The target was a VOC domain-containing protein, with this sequence: MKIDHIDHIVITVNDIEKTIQFYTTVLGMEATVFGENRSALTFGNQKINLHQKGREFEPKAKKPTCGSEDLCFIVSTEIESIKIELENKGIDIVTGIVHRTGAIGKIRSIYIRDPDQNLIELSNYE

The starting design was a 73-residue minibinder: GDEALAGLTPKQLKIALRVADRFAKKGIDAPIKIELGDNTVYFDARTKRFLANAEEYRELNARYQREYRRRSQ

Structure prediction before any mutation:
């Protein structure tokens, strides 16, 4: 068996519409509806599928939990410009800009929170 | 407009209208891409209108990202 990449993840959220608003306006992701009425956030060749807490589609995670995600996105926008954008949008920065280790090398990162308090790391490779 | 929805099956049209109603009622103002099998339609929840094509969606989405920069909570 050889895994190439993650195609998508599923996150469980308290309010799908608030999550869509945040990810589209702050992170520039696209809101997509697929299937009959399933919501996703799409970016590049990947997506985040959204489950409403308490109404998750089966099969699902054993303990779907709001706020349990800790995700790192590689961003094509220069990190100093990302910091300015976040500040202009009034988004609290948890920490950053800081140096971290990414999957294939060193990164510079900014950390923020989403509506469910999931941790979001936004990074450039050095 | 109506040409945006042309070529949808009755089931696809019902789904598109239900999705549009959902987002309009929830106060979402993000542009929405709706995948309906081999068809895709685009909805502007702020104006409650379907967009004519993918080009209008891309222009609206780009404008939406620019306009949201100053919102305070």
């Amino acid at each position: 068996m050889k895994i190439d990449h993650i195609d998508h993840i599923v996150i469980t959220v308290n309010d799908i519409e608030k999550t869509i608003q945040f990810y589209t306006t702050v992170l520039g992701m696209e809101a997509t509806v697929f299937g009959e009425n399933r919501s996703a956030l799409t970016f590049g060749n990947q997506k985040i599928n959204l489950h409403q807490k308490g109404r998750e589609f089966e099969p699902k995670a054993k303990k779907p939990t709001c706020g349990s995600e800790d995700l790192c996105f590689i961003v094509s926008t220069e990190i100093e410009s990302i910091k300015i954008e976040l500040e202009n949008k009034g988004i609290d920065i948890v920490t950053g800009i800081v140096h971290r280790t990414g999957a294939i090398g060193k990164i510079r990162s900014i950390y923020i929170r989403d509506p469910d308090q999931n941790l979001i790391e936004l990074s450039n490779y050095e | 407009g109506d040409e945006a929805l042309a070529g949808l099956t009755p089931k696809q049209l019902k789904i598109a209208l239900r999705v549009a109603d959902r987002f309009a009622k929830k106060g979402i103002d993000a542009p929405i891409k709706i995948e309906l099998g081999d068809n895709t339609v685009y909805f502007d929840a702020r104006t409650k209108r379907f967009l004519a094509n993918a080009e209008e969606y891309r222009e609206l989405n780009a404008r939406y990202q620019r306009e949201y920069r100053r919102r305070s909570q």

The site ran from a target helix bearing Glu17, Ile20, Gln21 and Thr25, along a strand from Glu30 to Phe34, to a loop holding Glu36. The binder's first strand paired with that strand through backbone hydrogen bonds from Lys33 and Glu35. Its second helix laid Val19 and Phe23 against the target's Val33, and its third helix reached the target's Glu30 and Thr25, near another target helix bearing Lys89. Every structure and every change in binding here was computed, and none was measured.

The first candidate changed the binder's tyrosine 68 to phenylalanine, and predicted affinity fell. In the third helix, the tyrosine had rested on the target's Thr25. Without its hydroxyl, the ring also reached Val26 and Lys89, so the contacts did not explain the loss. The start remained the working design, the one on which edits were made and against which they were judged.

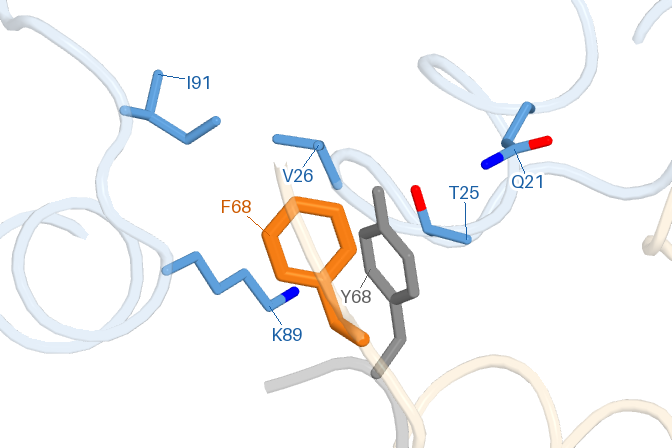
Tyrosine 68 to phenylalanine, with the old side chain gray, the new one orange, and target residues including Thr25, Val26 and Lys89 blue. Each close-up shows one of several predicted models, with close polar atoms joined by dashes; the description keeps to bonds found in a majority of the models.

Changing tyrosine 57 to phenylalanine, in the same helix, raised predicted affinity. The tyrosine had both hydrogen-bonded to the target's Glu30 and leaned against it, and phenylalanine kept only the packing. That bond was perhaps worth little, since water competes well for an exposed carboxylate. Elsewhere, the binder's Arg18 gained a salt bridge to the target's Glu36, and its Ile28 met the target's Ile20. This candidate became the working design.

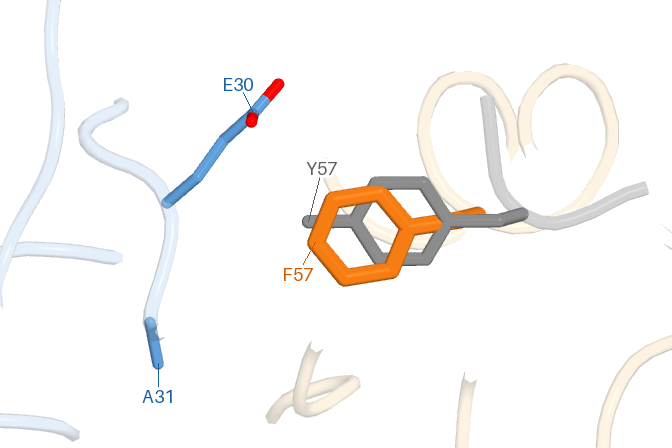
Tyrosine 57 to phenylalanine, beside the target's Glu30 and Ala31.

The next candidate combined lysine 26 to arginine, lysine 33 to arginine and tyrosine 68 to phenylalanine, for a predicted loss. Arg26, in the binder's second helix, added a salt bridge to the target's Glu17, and Arg33 preserved the strand pairing. Phe68 touched the target's Thr25, Val26 and Lys89, as the working design's tyrosine by now did too. Hydrogen bonds to the target's Gln21 and Met29 disappeared, which may have outweighed the new bridge.

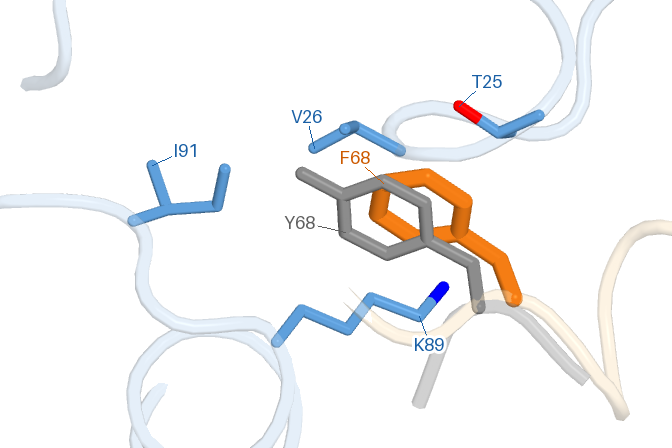
Tyrosine 68 to phenylalanine, among the target's Thr25, Val26, Lys89 and Ile91.

With lysine 26 to arginine alone, predicted affinity decreased. Lysine had lain against the target's Glu17, whereas arginine only grazed it. Keeping the charge was evidently not enough, perhaps because the broader guanidinium group fitted less well.

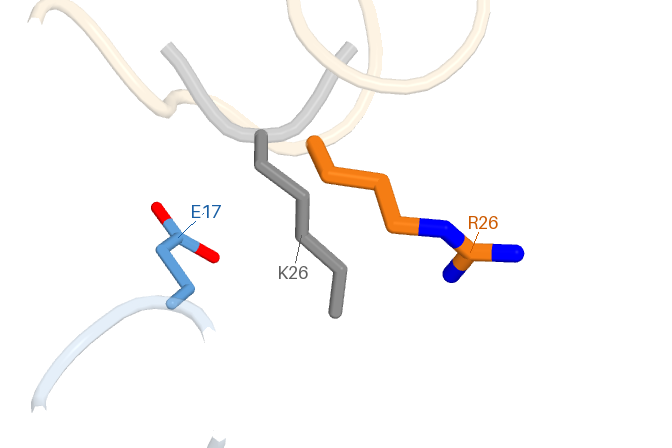
Lysine 26 to arginine, next to the target's Glu17.

Isoleucine 15 to tyrosine, aspartate 29 to histidine and proline 31 to methionine together brought a large predicted loss. In the second helix, position 15 traded packing against the target's Glu36 for hydrogen bonds to the backbone of Gly35 and Asn37, and the binder's nearby Arg18 lost its salt bridge. Loop position 29 kept its backbone bond to the target's Gln21, and position 31 still hardly met the target. A bulky ring or a strand loosened by losing proline could have been responsible, but the edits were not separated.

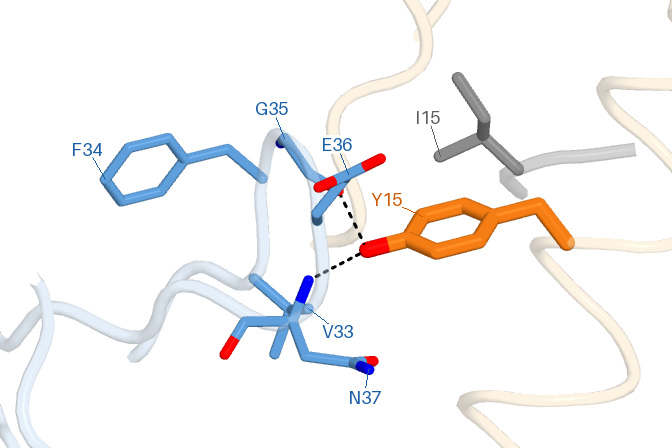
Isoleucine 15 to tyrosine, by the target's Val33 through Asn37.

Predicted affinity fell when lysine 33 to arginine came with threonine 47 to alanine and tyrosine 68 to phenylalanine. The strand pairing held, as backbone bonds can despite a new side chain, and loop position 47 had no lasting target contact either way. The ring at 68 slipped off the target's Val26, and the bridge from the binder's Arg18 to the target's Glu36 broke. No single edit could be blamed.

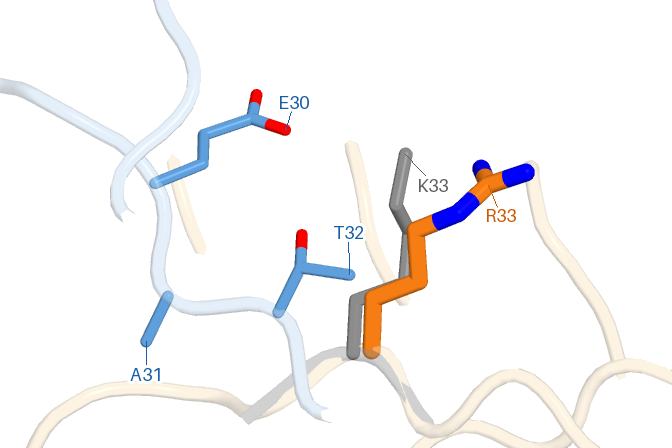
Lysine 33 to arginine, opposite the target's Glu30, Ala31 and Thr32.

Arginine 46 to lysine left predicted affinity about level. Neither side chain engaged the target from this binder loop, so a swap that conserved charge probably had little to disturb. The edit was not kept.

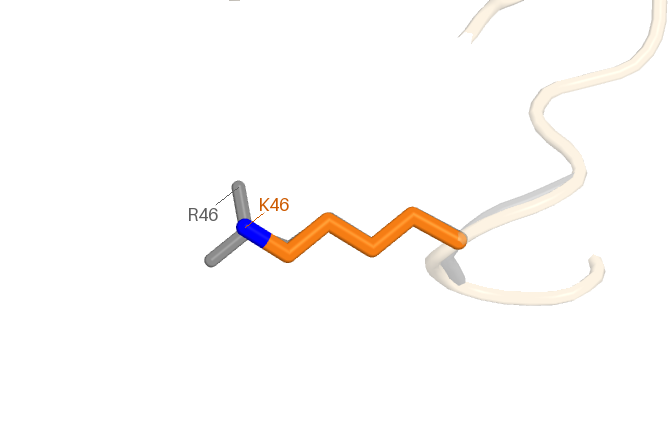
Arginine 46 to lysine, with no target residue near enough to draw.

Then came arginine 22 to tryptophan, glutamate 35 to aspartate and tyrosine 68 to glycine, and predicted affinity fell sharply. Each edit removed something. Tryptophan gave up the second helix's salt bridge to the target's Glu17. The shorter aspartate kept the strand pairing but no longer reached the target's Thr32. Glycine, which also tends to destabilize helices, left the target's Thr25, Val26 and Lys89 without their covering ring. Any of these could have contributed.

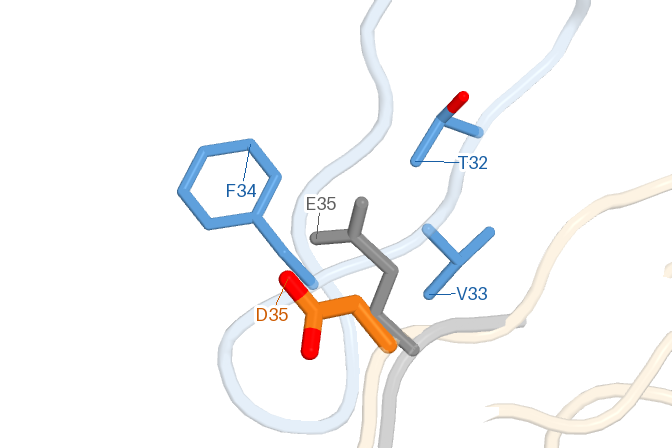
Glutamate 35 to aspartate, alongside the target's Thr32, Val33 and Phe34.

A candidate carrying arginine 18 to glutamate, arginine 22 to phenylalanine and isoleucine 28 to valine gave a predicted loss. The arginines had formed salt bridges with the target's Glu36 and Glu17, and neither replacement held a contact. In the binder's loop, the smaller valine still touched the target's Glu17 but fell short of Ile20 and Gln21. Stripping positive charge from a helix facing acidic residues was a plausible cost, as was the thinner packing.

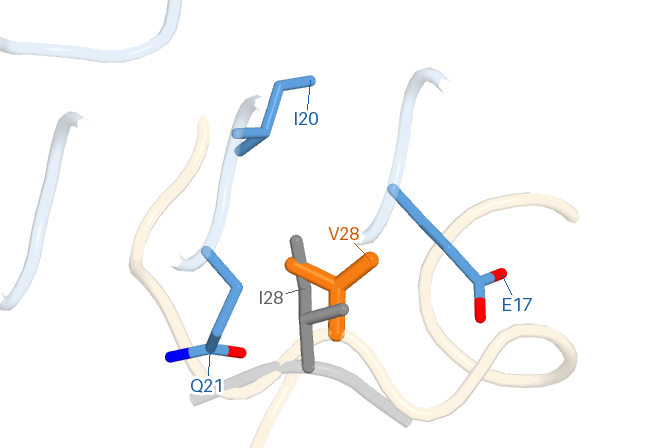
Isoleucine 28 to valine, near the target's Glu17, Ile20 and Gln21.

With valine 19 to isoleucine, aspartate 29 to glutamate and serine 72 to asparagine, predicted affinity decreased. Position 19 stayed on the target's Val33, position 29 kept its backbone bond to the target's Gln21, and the new asparagine just brushed the target's Gly90. These contacts explained little, although the binder's Phe23 and Ile28 each lost some packing.

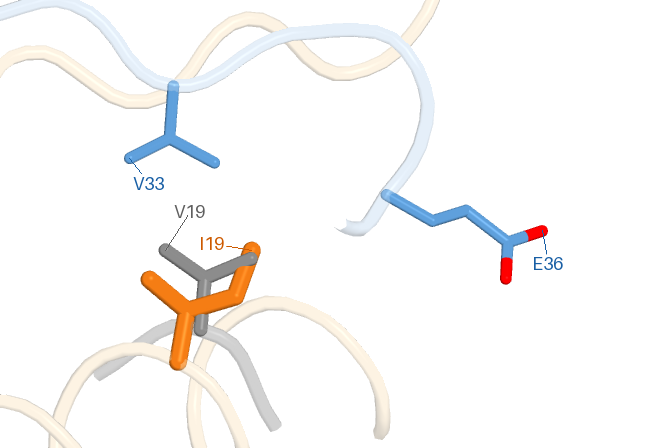
Valine 19 to isoleucine, facing the target's Val33 and Glu36.

At the binder's C-terminus, glutamine 73 to phenylalanine lowered predicted affinity. Glutamine had made no stable contact, while the ring settled against the target's Gln21, Phe22 and Pro115. Meanwhile, the binder's Arg22 and Phe23 both lost hold of the target's Glu17. The new contact may have come at the price of shifting the binder away from established ones.

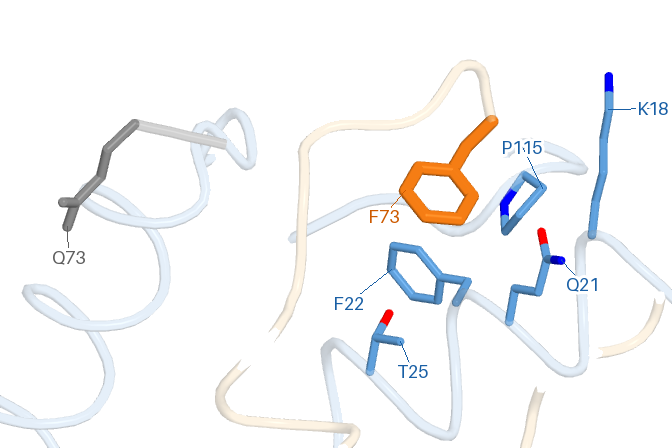
Glutamine 73 to phenylalanine near the target's Gln21, Phe22 and Pro115, with the old binder laid onto the new pose.

Lysine 26 to glutamate, tyrosine 68 to tryptophan and glutamine 73 to tyrosine left predicted affinity essentially unchanged. The glutamate put a negative charge near the target's Glu17, while tryptophan covered the tyrosine's patch and extended to the target's Ile91. Position 73 stayed free. Repulsion and extra packing may have cancelled, or neither mattered much. The working design stayed as it was.

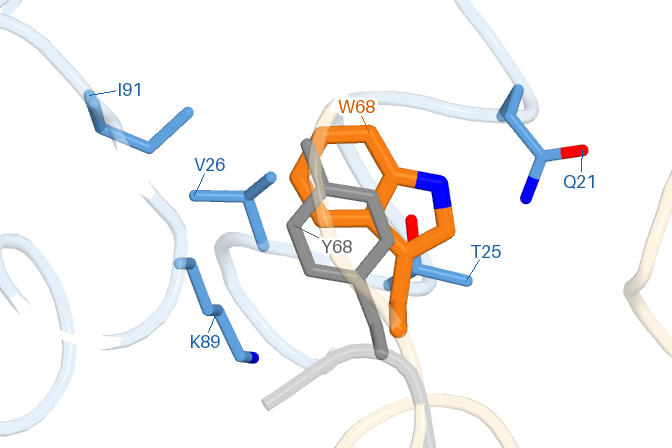
Tyrosine 68 to tryptophan, with the target's Thr25, Val26, Lys89 and Ile91.

In the third helix, tyrosine 68 to leucine, arginine 69 to alanine and serine 72 to asparagine produced a predicted loss. Leucine held the target's Thr25 but missed Val26 and Lys89. Alanine gave up the arginine's glancing contact with the target's Asn88 and Lys89, and the asparagine only skimmed those residues. This end of the helix appeared less well seated.

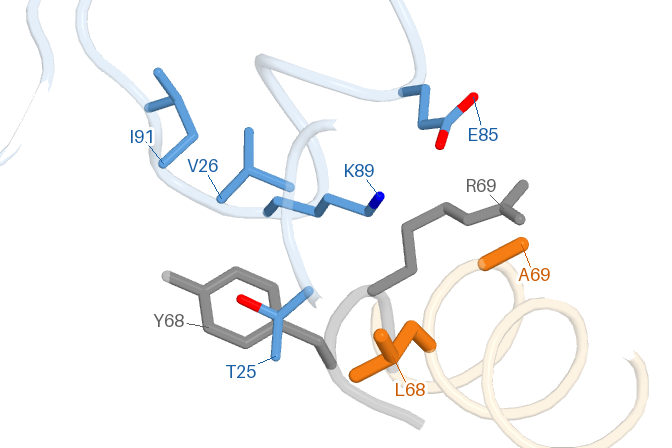
Tyrosine 68 to leucine and arginine 69 to alanine, near the target's Thr25, Val26 and Lys89.

With tyrosine 68 to phenylalanine, arginine 69 to alanine and serine 72 to asparagine, predicted affinity rose. The ring kept the target's Thr25, Val26 and Lys89 covered. The binder's Ala69 and Asn72 now packed against that lysine, and its Gln65 moved a hydrogen bond there from the target's Glu85. Only position 68 differed from the previous candidate, so phenylalanine was favored over leucine in this setting. Yet earlier candidates with Phe68 had all been predicted losses, suggesting that its neighbors mattered. Perhaps removing the binder's Arg69 cleared bulk and like charge from around the target's Lys89. All three edits entered the working design.

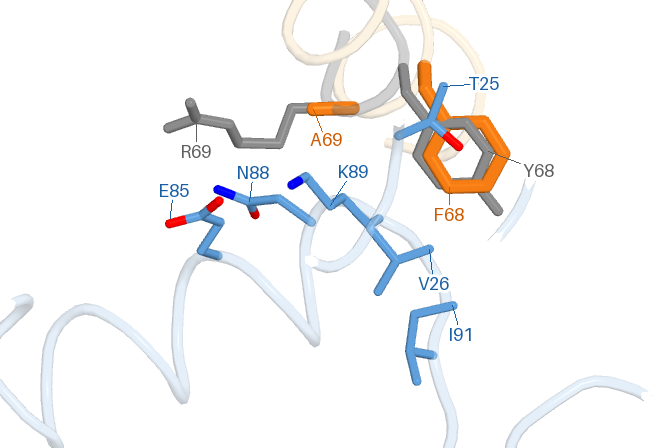
Tyrosine 68 to phenylalanine and arginine 69 to alanine, near the target's Thr25, Val26, Asn88 and Lys89.

Glycine 1 to leucine, lysine 26 to arginine and lysine 33 to arginine sent predicted affinity steeply down. Position 1 remained off the interface, and position 33 kept its strand contacts. The binder's Arg26 gained a salt bridge to the target's Glu17, but its Arg22 lost one and its Phe23 left that residue too. The arginines may have competed for one carboxylate, though the contacts did not clearly account for so large a drop.

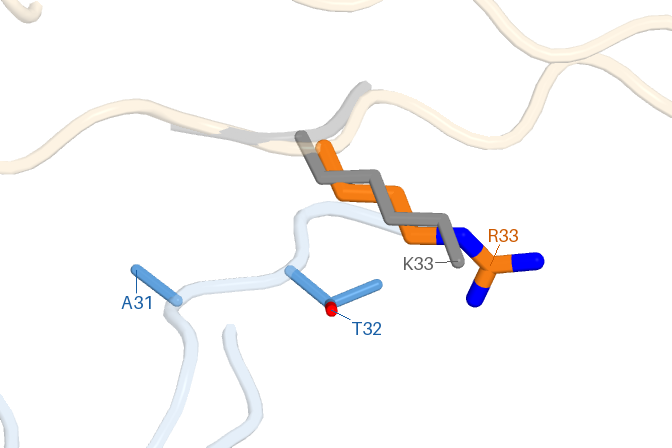
Lysine 33 to arginine, beside the target's Ala31 and Thr32.

Predicted affinity held about steady with lysine 11 to histidine, glutamine 65 to serine and alanine 69 to asparagine. In the second helix, histidine hydrogen-bonded to the target's Glu36, which lysine had scarcely reached. Serine kept glutamine's partners, the target's Thr25 and Lys89, and added bonds involving the backbone. Asparagine exchanged packing on that lysine for a bond to the backbone of the target's Asn88. The binder's Ile28, Asn72 and Gln73 lost packing, possibly offsetting the new polar contacts, and these edits were not carried forward.

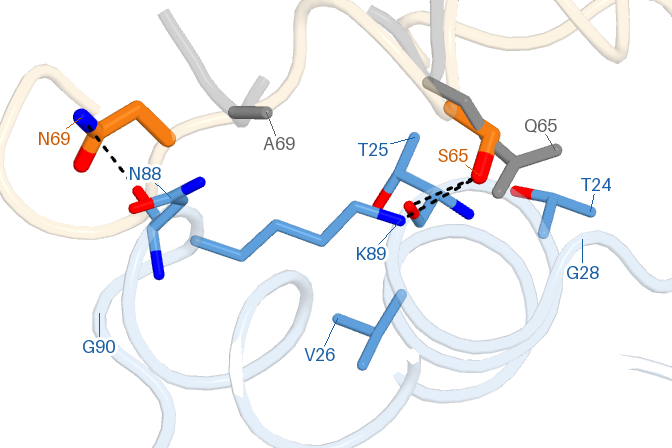
Glutamine 65 to serine and alanine 69 to asparagine, near the target's Thr25, Asn88 and Lys89.

The best design overall therefore carried tyrosine 57 to phenylalanine, tyrosine 68 to phenylalanine, arginine 69 to alanine and serine 72 to asparagine. Its predicted affinity was higher than the start's, and its interface was modelled with confidence.

Its sequence was: GDEALAGLTPKQLKIALRVADRFAKKGIDAPIKIELGDNTVYFDARTKRFLANAEEFRELNARYQREFARRNQ

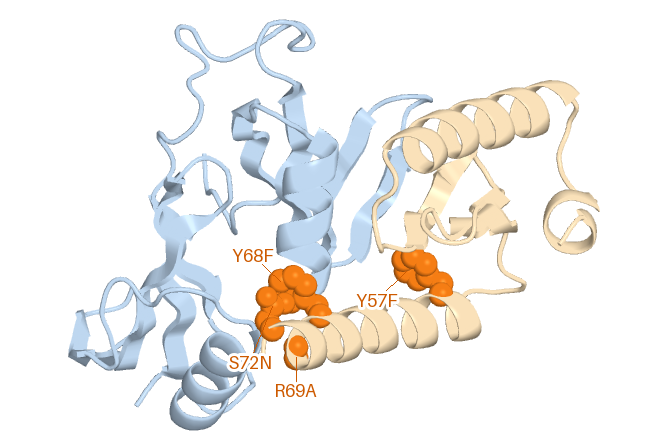
The whole final complex, with the target pale blue, the binder pale orange, and side chains that differ from the start as orange spheres.

So what did this target want from a binder? The predictions favored a strand paired with the target's Ala31 and Val33 through binder positions 33 and 35, flanked by hydrophobic packing from the binder's Val19, Phe23 and Ile28. Favored designs kept arginines at 18 and 22, facing the target's Glu36 and Glu17, and lysine rather than arginine at 26. In the third helix, the predictions preferred phenylalanine at 57 and an aromatic ring at 68 over the target's Thr25, Val26 and Lys89, best as phenylalanine accompanied by alanine at 69 and asparagine at 72.

They went against phenylalanine at 73, and against candidates that removed Arg22, put leucine or glycine at 68, or carried arginine at 33, though those last edits were only tried in combination. Above all, they gave little reward for new contacts when established ones, especially around the target's Glu17, were lost in exchange.